Side-chain substitutions in a nanobody against a Marinobacter protein

The target is the UDP-3-O-[3-hydroxymyristoyl] glucosamine N-acyltransferase non-repeat region domain-containing protein from Marinobacter.

Target sequence, possibly a single domain: MELTMTKRSYRLGDIASELGAELKGNPDTEINGLATLQAASPGQIAFLANPSYGRYLTETSASAVILSQSTADQCPTNVLLLDNPYLAMLA

Starting nanobody, numbered sequentially along the chain: QVQLQESGGGLVQAGGSLRLSCAASGRTSSVILNGWFRQAPGKEREFVAAILGRFALTNYADSVKGRFTISRDNAKNTVYLQMNSLKPEDTAVYYCAALFLLRGGEIYNYWGQGTQVTVSS

All structures and binding outcomes here are predictions, with no experimental measurement behind them.

1. The starting design is the first template. Its I107, in CDR3, rests against target L82. The candidate with I to Y at position 107 is predicted to be about as effective a binder. Tyrosine keeps that contact, reaches target D83 and hydrogen-bonds to the G20 backbone, to no evident advantage. Isoleucine stays.

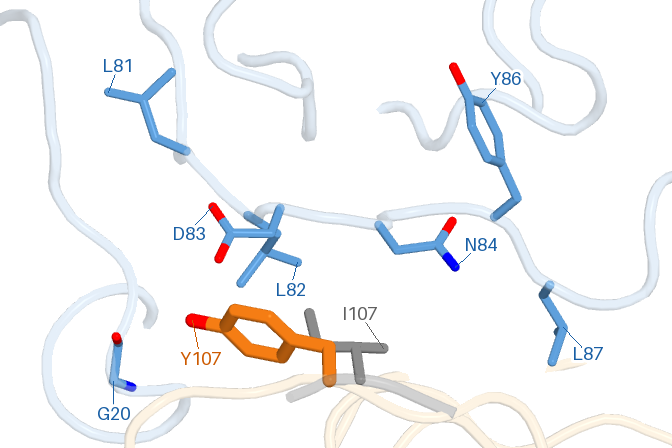
I to Y at position 107, with the old side chain gray, the new one orange and target residues, including G20, L82 and D83, blue. Dashes in these pictures mark polar contacts in a single prediction; a bond that most other predictions lack is treated as absent in the text.

2. Binder L52, in CDR2, lies against target L34 and I45. For L to N at position 52, predicted binding is far lower. No reliable pose emerges, but a polar amide probably suits these hydrophobic strand residues poorly.

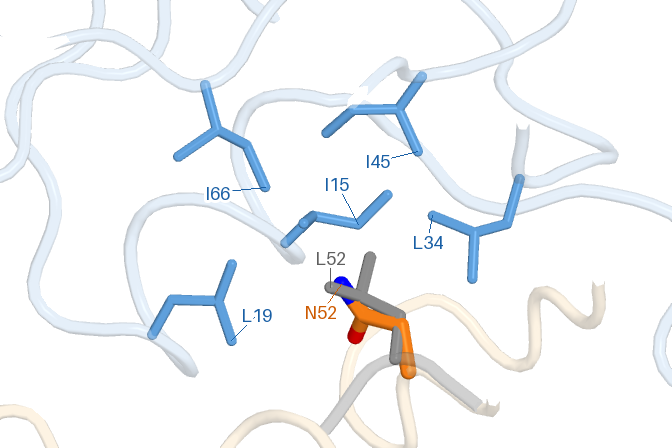
L to N at position 52, laid onto the template's pose near target L19, L34 and I45.

3. Binder F55, also in CDR2, touches target Y10, I15 and E18. With F to E at position 55, the computed change in binding is a decrease. The candidate cannot be placed with confidence; glutamate plausibly gives up nonpolar packing and repels target E18.

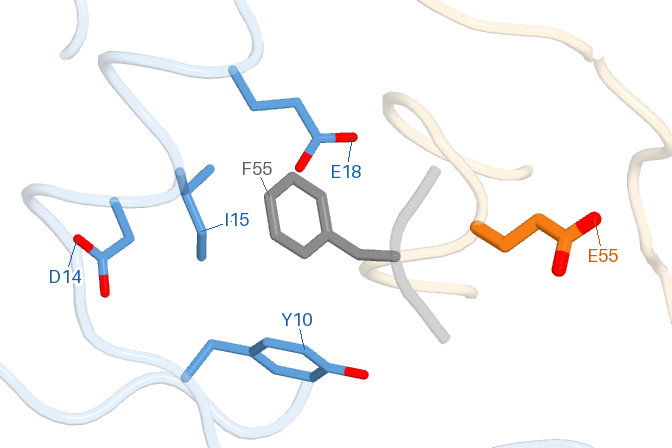
F to E at position 55, with target Y10, D14, I15 and E18.

4. Consider T to S at position 58, where the binder's threonine only grazes target L34. The substitution leaves modelled binding about the same. Serine is equally peripheral, suggesting that the methyl group matters little, and binder A50 now meets target F47. The template stands.

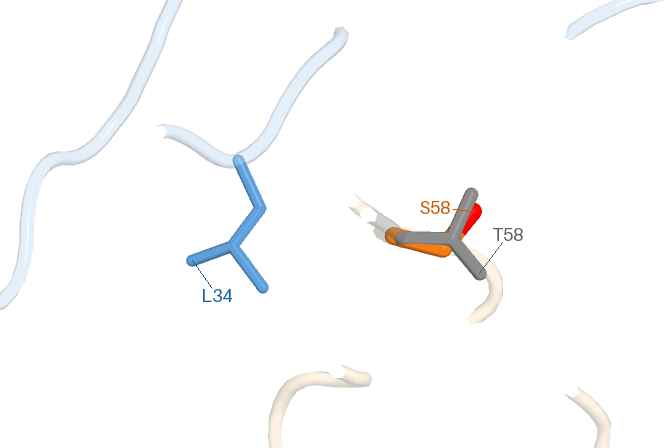
T to S at position 58, with target L34.

5. I to T at position 107 again replaces the isoleucine beside target L82. Predicted affinity comes out far ahead, and this candidate becomes the template. Threonine contacts target L82 and N84, hydrogen-bonds to D83 through both backbone and side chain, and bonds to the N84 backbone. Binder F37, A50 and L52 also gain packing. A compact hydroxyl-bearing residue seems to satisfy this polar loop without surrendering the nonpolar contact.

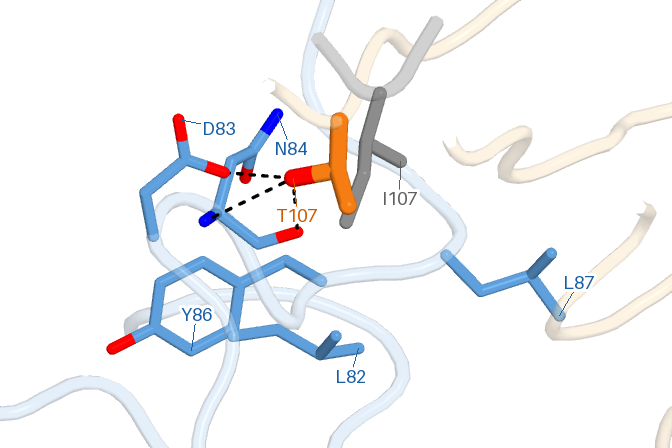
I to T at position 107, with target L82, D83 and N84.

6. This candidate combines L to R at position 33, in CDR1, with A to Q at position 97, in CDR3. Both original residues touch target L87, and the leucine also meets target F47. The pair greatly hurts predicted binding, and no dependable pose results. Burying charged or polar groups against a hydrophobic surface is a likely cause, though neither substitution can be singled out.

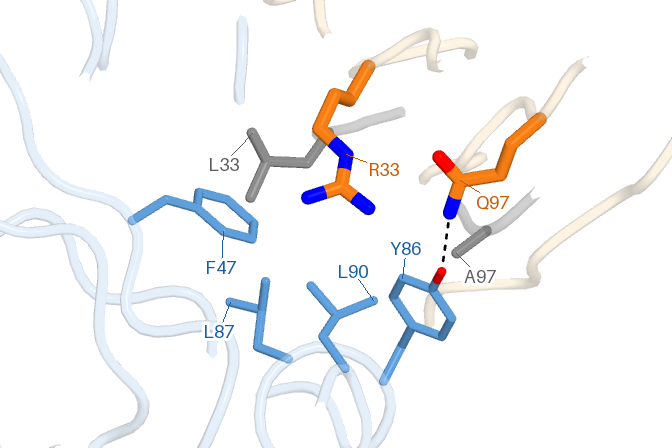
L to R at position 33 and A to Q at position 97, with target F47 and L87.

7. Binder T107 holds target L82 through N84, while binder N109 hydrogen-bonds to target N84 and the Y86 and L87 backbones and touches M89. With T to H at position 107 and N to I at position 109, the candidate is predicted to be a far weaker binder. The pose shifts: histidine moves to target L48 and P51, and isoleucine finds no lasting partner. Together they appear to dismantle the polar anchor.

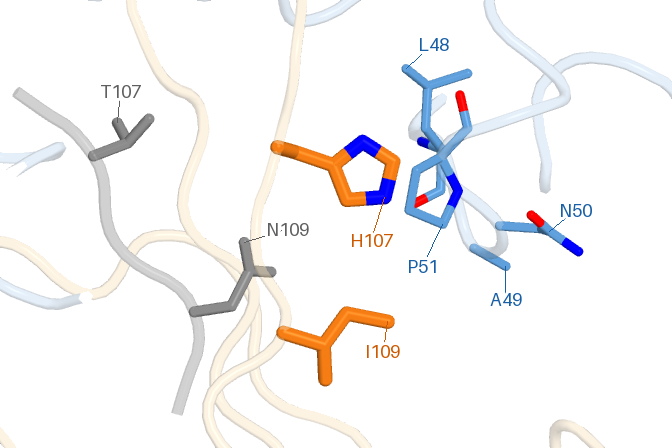
T to H at position 107 and N to I at position 109, with the template laid onto the candidate's pose near target L48 and P51.

8. Binder L99, in CDR3, sits against target P85. For L to W at position 99, computed binding is much lower. Tryptophan spreads across target N84 through L87 and bonds to the N84 backbone, but binder T107 loses its packing with target L82 and its backbone bond to D83. The ring may gain its contacts by displacing more valuable ones.

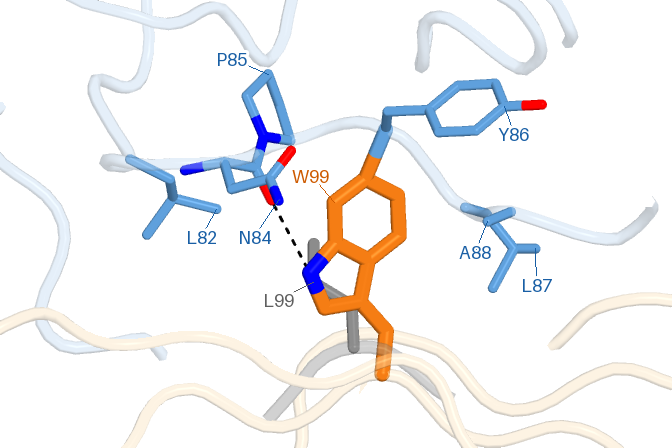
L to W at position 99, with target L82 and N84 through A88.

9. In the current template, L52 reaches target L19, L34 and I45. With L to I at position 52, the predicted change in binding is a large decrease. Isoleucine keeps only target L34, and binder A56 and T107 lose hydrogen bonds, although F55 gains one. Branching nearer the backbone may alter how the loop sits, so hydrophobicity alone seems insufficient.

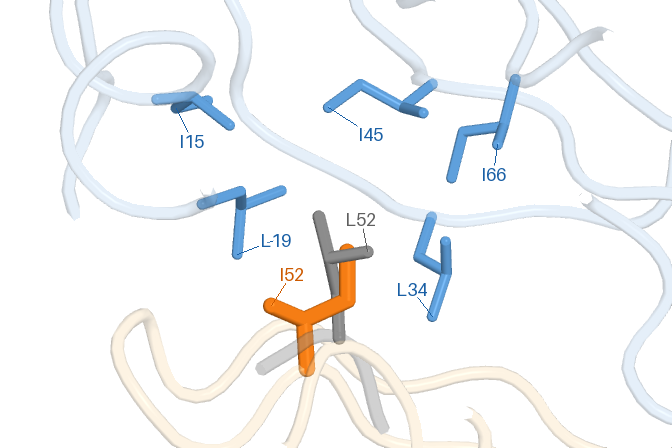
L to I at position 52, with target L19, L34 and I45.

10. Consider L to H at position 99, replacing the leucine against target P85. It sharply worsens modelled binding. Histidine scarcely reaches the proline, and binder T107 again loses target L82 and its backbone bond to D83. This more polar ring apparently packs poorly while also unsettling the anchor.

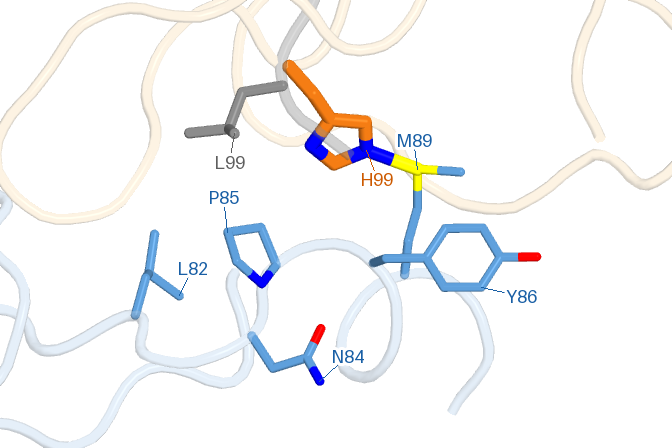
L to H at position 99, with target L82, N84 and P85.

11. Binder G105, in CDR3, makes only glancing contact with target D83. For G to H at position 105, expected affinity comes out roughly even. Histidine hydrogen-bonds to target E22, touches L82 and pairs backbones with D83, while binder T107 loses its bonds to that aspartate. Gains and losses may cancel, and glycine stays.

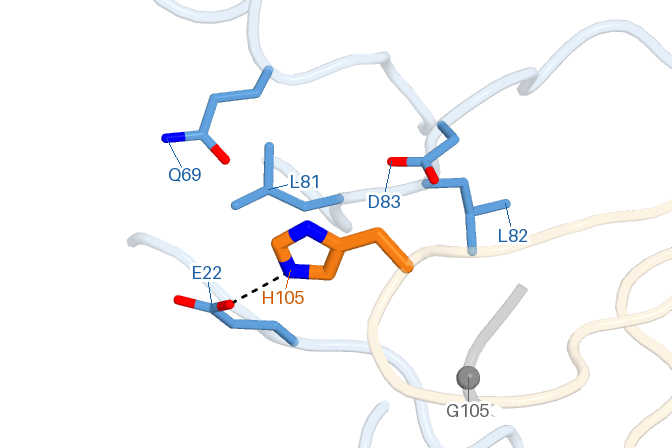
G to H at position 105, with the template laid onto the candidate's pose near target E22, L82 and D83.

12. This candidate pairs L to R at position 101 with Y to K at position 108, both in CDR3. The leucine touches target G20; the tyrosine has no consistent partner. The pair helps predicted binding and enters the template. Arginine hydrogen-bonds to the backbones of target L19 and G20, while lysine merely brushes N84. Exposed carbonyls at a helix end would suit arginine, but neither substitution is tested alone.

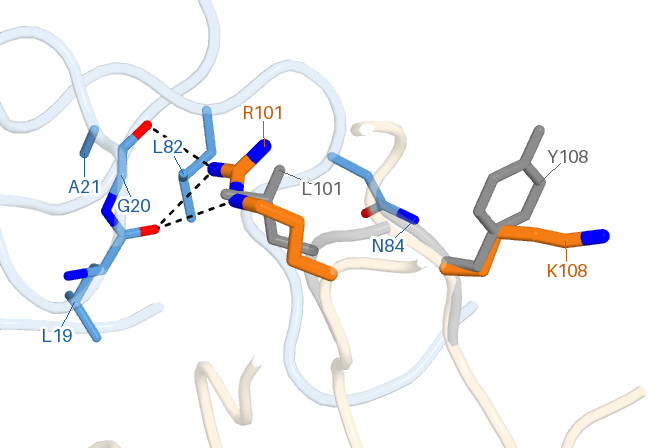
L to R at position 101 and Y to K at position 108, with target L19, G20 and N84.

13. Binder L99 now meets target N84 and P85, and binder N109 hydrogen-bonds along the same loop. With L to Y at position 99 and N to Y at position 109, the candidate is a weaker binder in the prediction. Both tyrosines pack against the loop and bond to its backbone, yet binder T107 loses its bonds to target D83. Their combined bulk may be responsible.

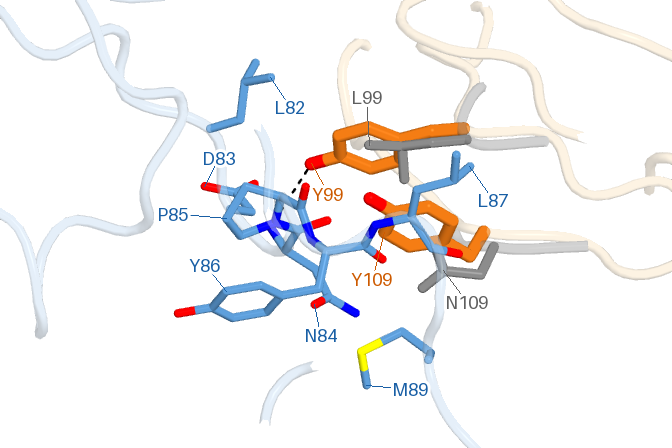
L to Y at position 99 and N to Y at position 109, with target D83 through L87.

14. Binder T58 skims target L34, and binder L99 lies on target N84 and P85. For T to L at position 58 with L to F at position 99, computed binding is far lower. Position 58 stays marginal. Phenylalanine adds target L82, but binder T107 loses its bonds to target D83 and N84. The earlier rings make phenylalanine the likelier cause, although the pair does not isolate it.

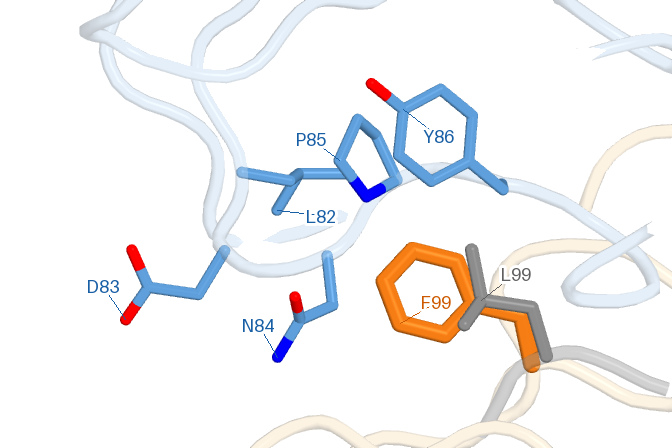
L to F at position 99, with target L82 through Y86.

15. L to I at position 99 replaces the same leucine beside target N84 and P85. The predicted change in binding is negligible, and leucine stays. Isoleucine contacts target P85 through L87, and binder N109 rearranges its contacts, while T107 keeps its bonds. An aliphatic side chain seems to fit here without disturbing the threonine.

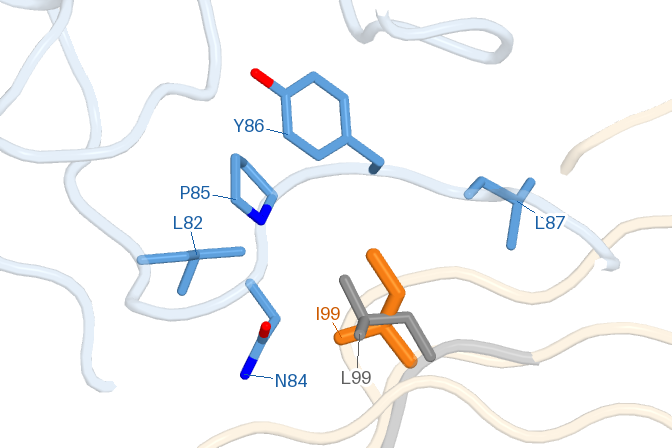
L to I at position 99, with target N84 through L87.

16. Consider A to F at position 50, where the CDR2 alanine meets target F47. It worsens modelled binding. Phenylalanine additionally reaches target L87, but the binder's own F47 parts from target F47, and binder L99 and N109 lose interactions with target N84. The ring probably crowds an already filled space.

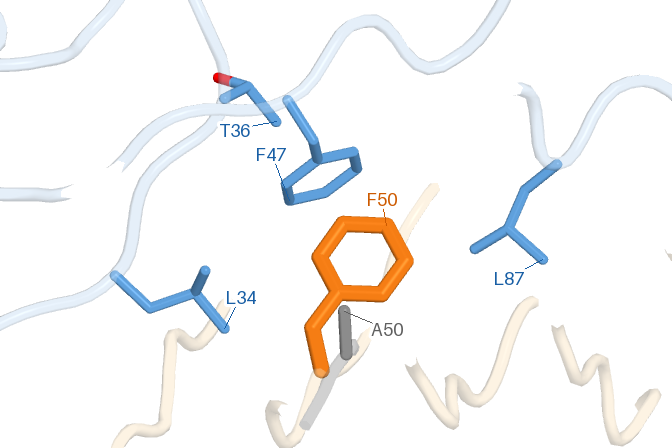
A to F at position 50, with target L34, T36, F47 and L87.

17. Binder F55 still lies against target Y10, I15 and E18. For F to L at position 55, predicted affinity comes out about even, leaving the template unchanged. Leucine keeps the same partners, and binder R54 engages target E18 more fully. An aromatic ring therefore seems unnecessary here.

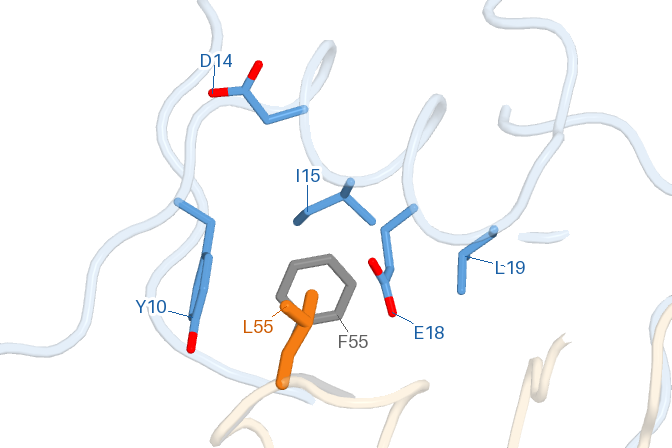
F to L at position 55, with target Y10, I15 and E18.

18. F to P at position 55 replaces the same ring beside target Y10, I15 and E18. The substitution helps predicted binding and is kept. Proline retains target Y10 and I15. Binder I32, L33 and F47 gain packing, while L52 leaves target I45 and binder A56 and N109 each lose a hydrogen bond. These mixed changes do not explain the gain; proline may stiffen CDR2 in a favorable shape.

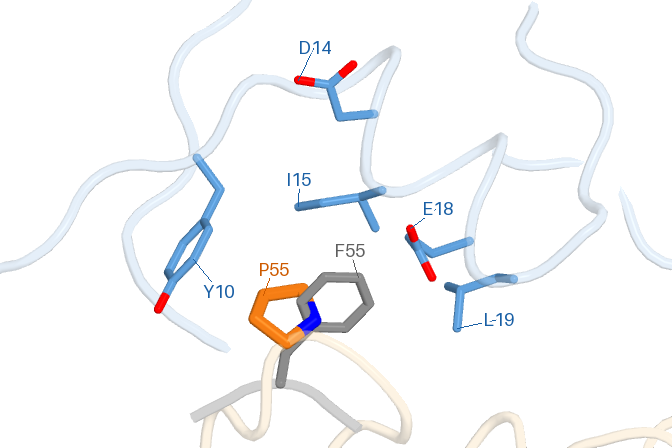
F to P at position 55, with target Y10, I15 and E18.

The best design overall is candidate 18, which carries P55, R101, T107 and K108 and is predicted to bind far better than the starting nanobody.

Final sequence: QVQLQESGGGLVQAGGSLRLSCAASGRTSSVILNGWFRQAPGKEREFVAAILGRPALTNYADSVKGRFTISRDNAKNTVYLQMNSLKPEDTAVYYCAALFRLRGGETKNYWGQGTQVTVSS

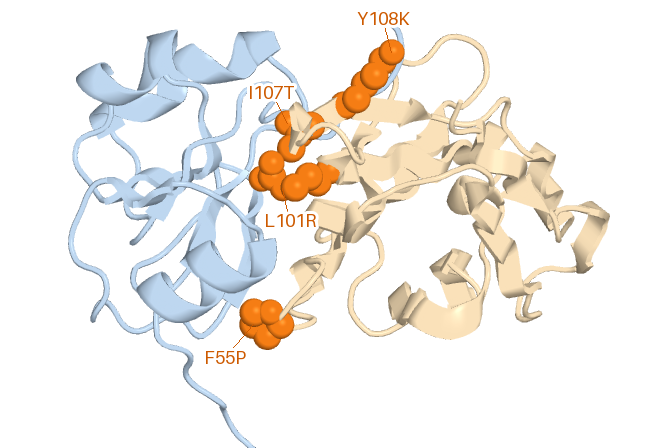
The final complex, with the target pale blue, the binder pale orange and side chains that differ from the start as orange spheres.

The predictions favor a binder that combines fitted nonpolar packing with hydrogen bonds to exposed target backbone. In CDR3, they favor compact, polar threonine at 107 against target L82 through N84, and leucine or isoleucine at 99 beside target P85. Binder N109 bonds to the same loop, and R101, supported only in combination with K108, bonds to target L19 and G20.

Against the hydrophobic surface around target L34 and F47, they favor leucine at binder positions 33 and 52 and small alanine at 50. Position 55 suits a nonpolar residue, with proline the best tried. Binder R54 forms a salt bridge with target E18, N59 bonds to the target L34 backbone, and framework F37, R45, Y95 and W111 gather around target M89, although these binder positions remain untested.

The predictions disfavor aromatic rings at 99 or 50, asparagine or isoleucine at 52, glutamate at 55, polar replacements at 33 and 97 together, and the joint loss of T107 and N109. Additional contacts promise little when they displace the hydrogen bonds around target D83 and N84.